A phenylalanine on one of the helices of serine acetyltransferase, from Gammaproteobacteria, offers a broad, greasy ring for a binder to lean on. Around it lie more aromatic residues and leucines, bordered by arginines and lysines. Our binder is an 84-residue miniprotein with three helices.

The target sequence: MLKKIIKFPFMYVCGGANYRTKLYIRLILLFKQNSVLFLSNYFANRLQKKQGIFISPKASFDASLSLSHPVGVVIGEGVKIGKAVIIYQNVTLGGGRLGDAKVNNYPEVGDNTIIFAGAVIIGKIKVGANCIVGANAVVTKDVPDGAVAVGVPARIILKSKNDD

The starting binder: DEFHEQLKELVEEFFEDITDPELVERAADLLYDAFVNNEEALRAVLNGDDDDDDDDDDDEVDARLLEIFLGPLQPIIEEARRRR

Every structure and binding effect described here is a computer prediction, with nothing measured.

That phenylalanine is the target's F38, and the binder's second helix rests against it. The first helix runs along target Y19 to N34, while the third brings acidic side chains to target R46, K49 and K50. Substitutions always refer to the binder, and each variant is built on the current lead, initially the starting design.

What does R43→D + E67→K do, reversing a charge on each of the second and third helices? The variant comes out behind in the prediction, with no reliable binding pose. Binder R43 lay against target F38, while E67 only grazed target I5. A short aspartate may be a poor substitute for arginine's long chain beside a ring, but the two effects can't be separated.

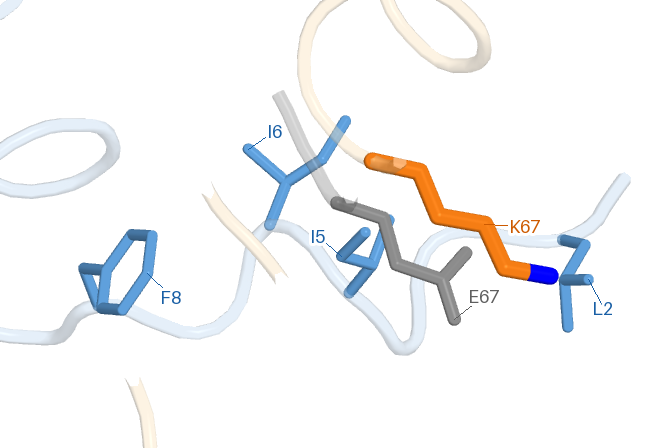
E67→K near target L2, I5, I6 and F8, with the old side chain gray, the new one orange and the target's residues blue. These views use one predicted model apiece and draw its polar contacts as dashes; the text goes by what most predictions agree on, which may be fewer bonds.

How about F3→H, near the start of the first helix? Computed binding goes down, and the binder's placement becomes uncertain. F3 sat against target L30 and N34. Histidine keeps a ring but is smaller and more polar, so it probably covers the leucine less well.

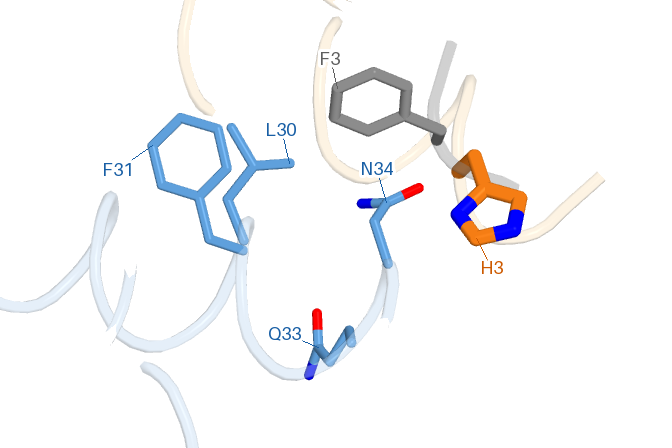
F3→H with target L30, F31, Q33 and N34.

What happens with L46→V + Q74→N, which shortens side chains on the second and third helices? This pair comes out far ahead in the prediction and becomes the current lead. Valine touches target F38 and Y42 just as leucine did, and N74 brushes target K7 and F8, where glutamine had no lasting contact. Elsewhere, binder D62 gains a hydrogen bond to target Y24 and binder L7 meets target L30, though binder F35 leaves target L39. The smaller residues may let the helices settle differently, but neither can claim the gain alone.

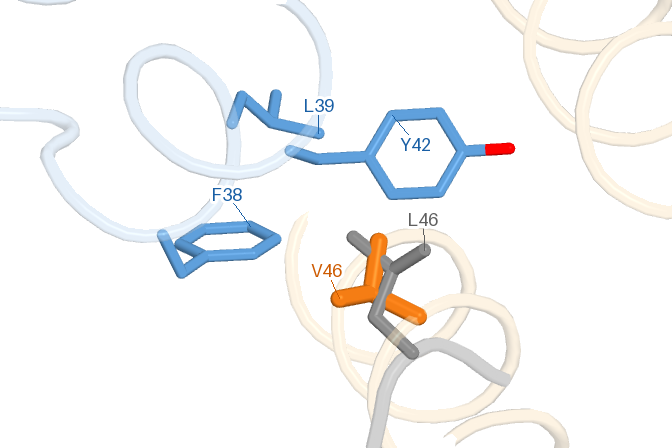
L46→V with target F38, L39 and Y42.

How does D55→S + D59→H fare, removing two acids from the third helix? Computed binding drops sharply. D55 was only marginally in touch with target K49, and serine finds no regular partner. D59, however, formed salt bridges with target R46 and K50, which histidine merely skims. Losing that charge pairing is the likelier cause, although both changes came together.

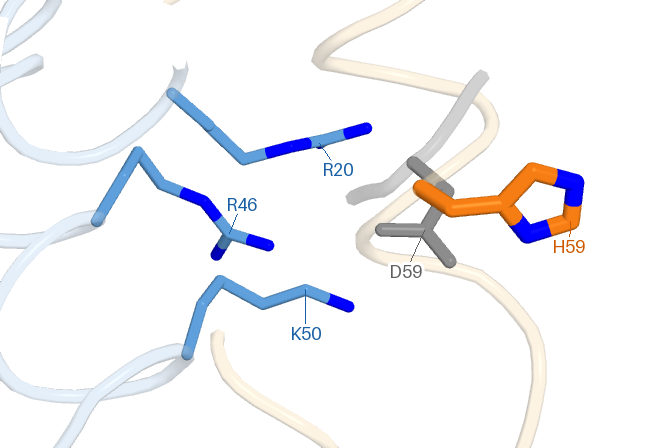
D59→H with target R20, R46 and K50.

What about a scattered set, F3→L + R43→I + D53→Y + L70→S? It falls far behind in the prediction, and no trustworthy pose emerges. The set removes the binder's ring from target L30 and N34 and its arginine from target F38. The loop residue D53 had only a fringe contact with target K49, and L70 had no consistent one. F3 and R43 are the natural suspects, without proof against either.

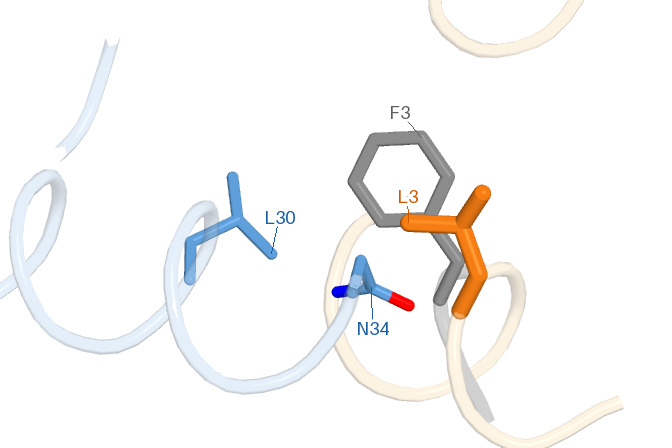
F3→L with target L30 and N34.

What does one extra methylene do in D62→E, on the third helix? Computed binding goes up, and the current lead takes on the glutamate. Aspartate already had a salt bridge to target R46 and hydrogen bonds to target Y24 and Y42. Glutamate gives up Y42 in this model but keeps the other two partners, lies against the Y24 ring and adds a salt bridge to target R20. The longer reach seems to let one acid serve both arginines.

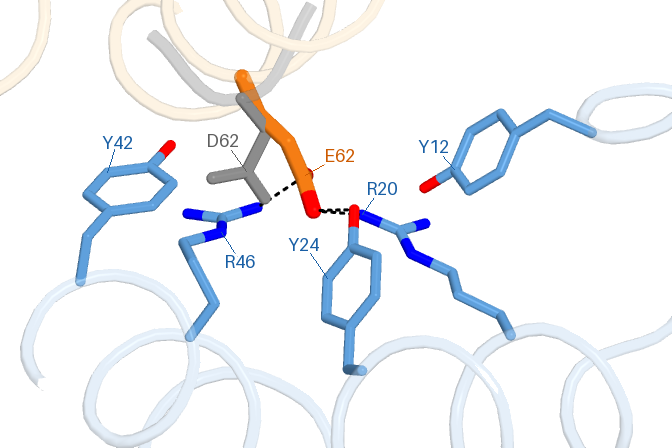
D62→E with target Y12, R20, Y24, Y42 and R46.

And a glutamate on the second helix, V46→E? The prediction puts it far behind. Valine nestled against target F38 and Y42, whereas glutamate holds no stable contact, and binder Q6 also loses its hydrogen bond to target N34. Leucine and valine both make contact here, suggesting that these rings want a nonpolar neighbor. A carboxylate would have to shed water with little in return.

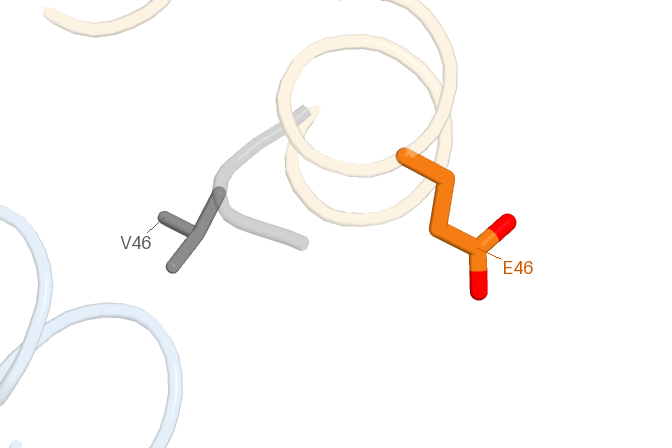
V46→E, with the old binder laid onto the new pose and no target residue close enough to draw.

Does E9→D, a shorter acid on the first helix, make a difference? Computed binding stays about level, so the current lead keeps E9. Its salt bridge with target R26 dwindles to a glancing contact with aspartate. That bridge appears dispensable, perhaps because binder E13 also pairs with R26.

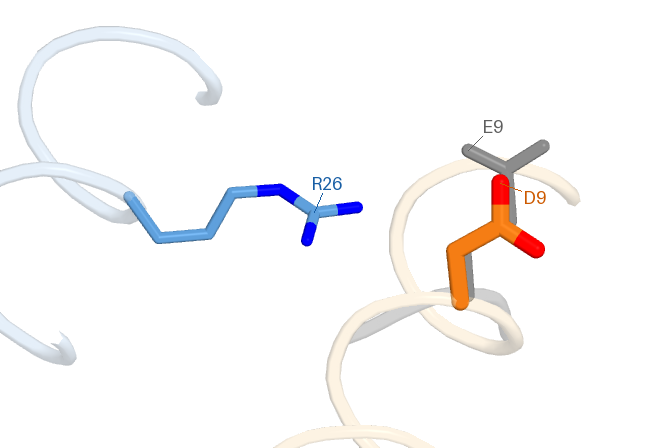
E9→D with target R26.

What comes of E13→Y + L42→W + E62→Q + A63→V, spread over all three helices? Computed binding goes down steeply, with no dependable pose to inspect. Binder E13 loses the charge that paired with target R26, and E62 the charge that paired with target R20 and R46. A bulky tryptophan replaces the leucine against target F38, while A63 had hardly touched target F8. Lost salt bridges, crowding or both could be responsible.

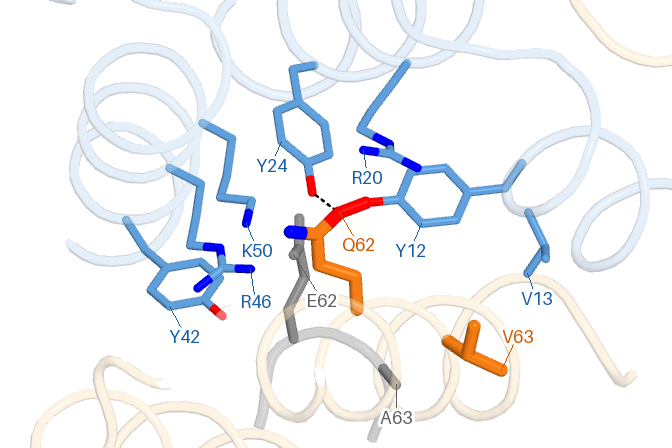
E62→Q + A63→V with target residues including R20, Y24, Y42 and R46.

How does the binder respond to Q6→N + L42→Y + R43→Y + L66→T? It lands well behind the current lead in the prediction, again without a credible pose. Binder Q6 lay on target L30 and hydrogen-bonded to target Q33 and N34, which asparagine may be too short to do. Two tyrosines could crowd target F38, and threonine offers less nonpolar surface than L66 presented to target F8, Y12 and F43. The blame can't be narrowed further.

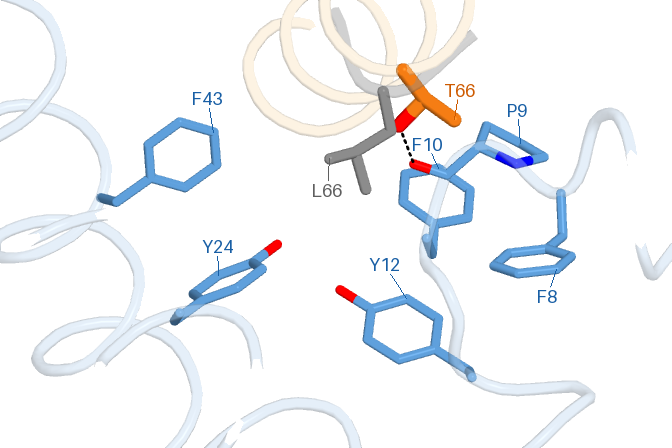
L66→T with target residues including F8, Y12, Y24 and F43.

What is the effect of added bulk in G48→A + L65→F, on the second and third helices? Computed binding goes down. Neither residue at binder position 48 engages the target consistently. At 65, phenylalanine keeps leucine's contact with target F43 and trades target Y42 for F31 and L39. Meanwhile, binder L42 comes off target F38 and binder L66 off target F43, so the new contacts may come at their neighbors' expense.

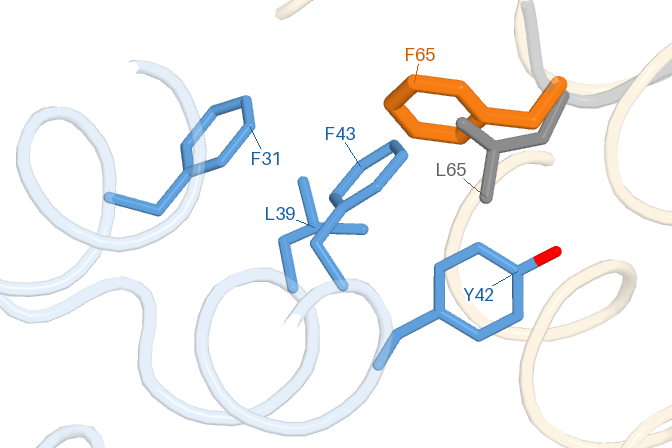
L65→F with target F31, L39, Y42 and F43.

What if that substitution has a different partner, as in L65→F + F69→M? The prediction is roughly a tie, and neither change is kept. The pose shifts, with F65 again meeting target F31, L39 and F43, while methionine lets go of the contact F69 had with target F31. One ring may be standing in for the other. Phenylalanine at 65 thus looks tolerable in some settings, though neither pairing improves on leucine.

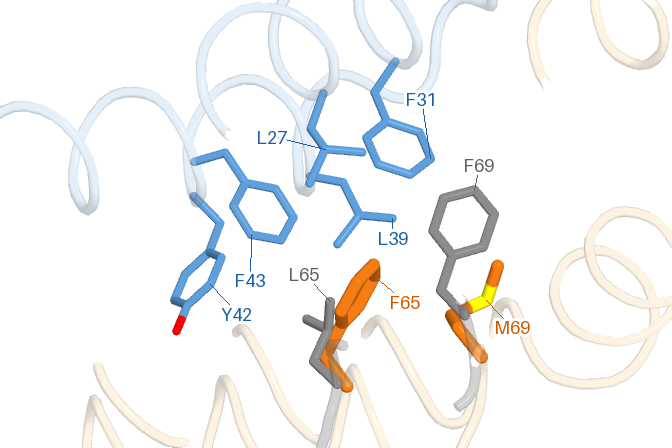
L65→F + F69→M with target L27, F31, L39, Y42 and F43.

How do two smaller residues late in the third helix, L70→S + I77→V, perform? Computed binding falls a long way. L70 had only light contact with target F8 and L23, and serine just skims target I6 and F8. Valine loses isoleucine's faint touch on target F10 and M11. Such slight contacts hardly explain the drop, but the pose also moves, costing binder E62 its packing against target Y24 and binder L66 its contact with target F43.

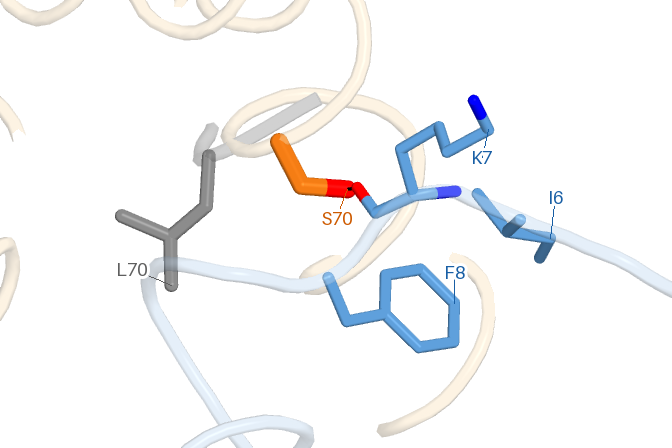
L70→S near target I6, K7 and F8, with the old binder laid onto the new pose.

Where does F14→E + D17→E + D59→L + E62→R leave the design? It ends up far behind in the prediction, with no convincing placement on the target. Binder F14 lay among target Y19, K22, L23 and R26, a nonpolar contact that glutamate is ill suited to replace. D59→L removes the acid paired with target R46 and K50, and E62→R puts a positive charge where target R20 and R46 had a negative one. Any of these could hurt, while D17, in a loop, had no regular contact to lose.

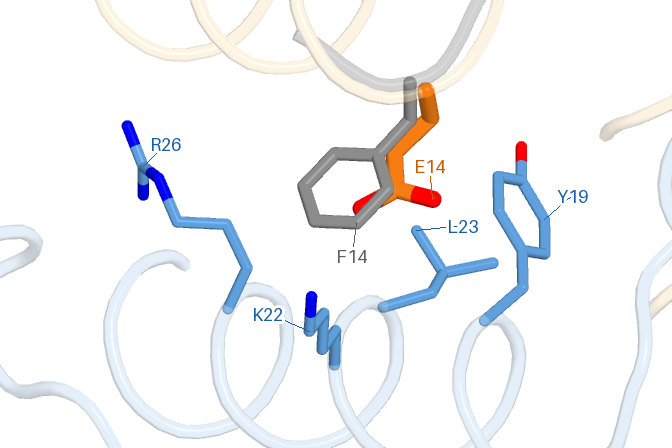
F14→E near target Y19, K22, L23 and R26, with the variant laid onto the earlier design's pose.

What do aromatic rings on the first and third helices bring in L7→F + D59→Y? Computed binding goes down by a wide margin. F7 sits more firmly on target L30 than leucine did, but Y59 makes no lasting contact, so the salt bridges to target R46 and K50 disappear. Binder L66 also leaves target F8 and Y12. Every variant replacing D59 has fared badly, which points to that acid, though it never changes alone.

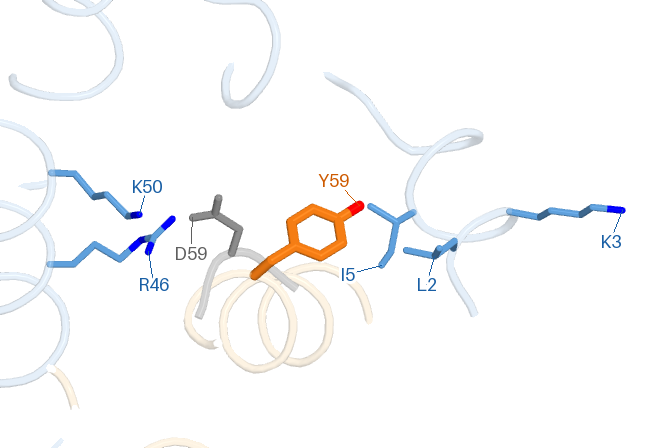
D59→Y with target L2, K3, I5, R46 and K50.

What about E13→D + V45→R + D58→A + V61→T, touching each helix? This variant comes out ahead in the prediction, and the current lead adopts all four substitutions. D13 keeps the salt bridge to target R26 and also packs against it. A58 gives up a salt bridge to target K49 and only brushes target Y42 and R46. T61 grazes target Y42 as valine did, and position 45 stays free of steady contacts. Binder L10 joins in at target R26 while binder E9 drops away, so a snugger first helix may help, but no single substitution can be credited.

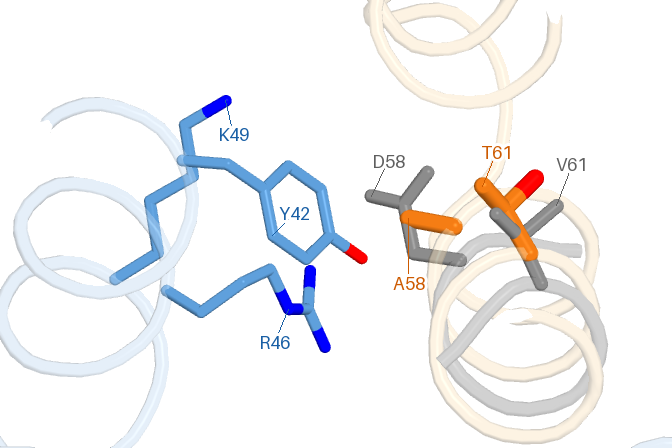
D58→A + V61→T with target Y42, R46 and K49.

That variant is the best design overall, with a confidently modelled interface and computed binding far above the start. It carries E13→D + V45→R + L46→V + D58→A + V61→T + D62→E + Q74→N.

Its sequence: DEFHEQLKELVEDFFEDITDPELVERAADLLYDAFVNNEEALRARVNGDDDDDDDDDADETEARLLEIFLGPLNPIIEEARRRR

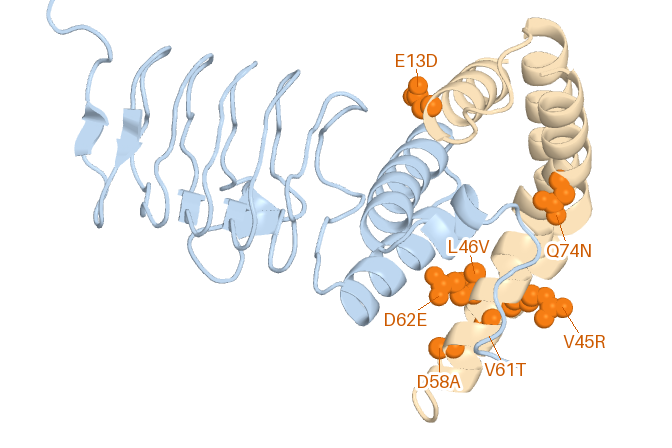
The final complex, with the target pale blue, the binder pale orange and side chains that differ from the start as orange spheres.

For this target, the predictions favor nonpolar coverage of the aromatic patch, with acids placed at its basic rim. Target F38 and Y42 suit a compact hydrophobic residue at binder position 46, with binder L42 and R43 also against F38. Binder F3 covers target L30, F14 sits among target Y19 to R26, and F35, L65, L66 and F69 share the surface around target F31, L39 and F43.

Among the acids, the best support is for glutamate at binder position 62, within reach of target Y24 and R46. Binder D59 facing target R46 and K50, and an acid at 13 facing target R26, also look worth keeping, whereas the salt bridges from positions 9 and 58 appear expendable.

The predictions argue against a negative charge at binder position 46 or histidine at 3. On the weaker evidence of combined substitutions, they also discourage removing the acids at 59 and 62, putting large rings at 42, or shrinking L70 and I77 together.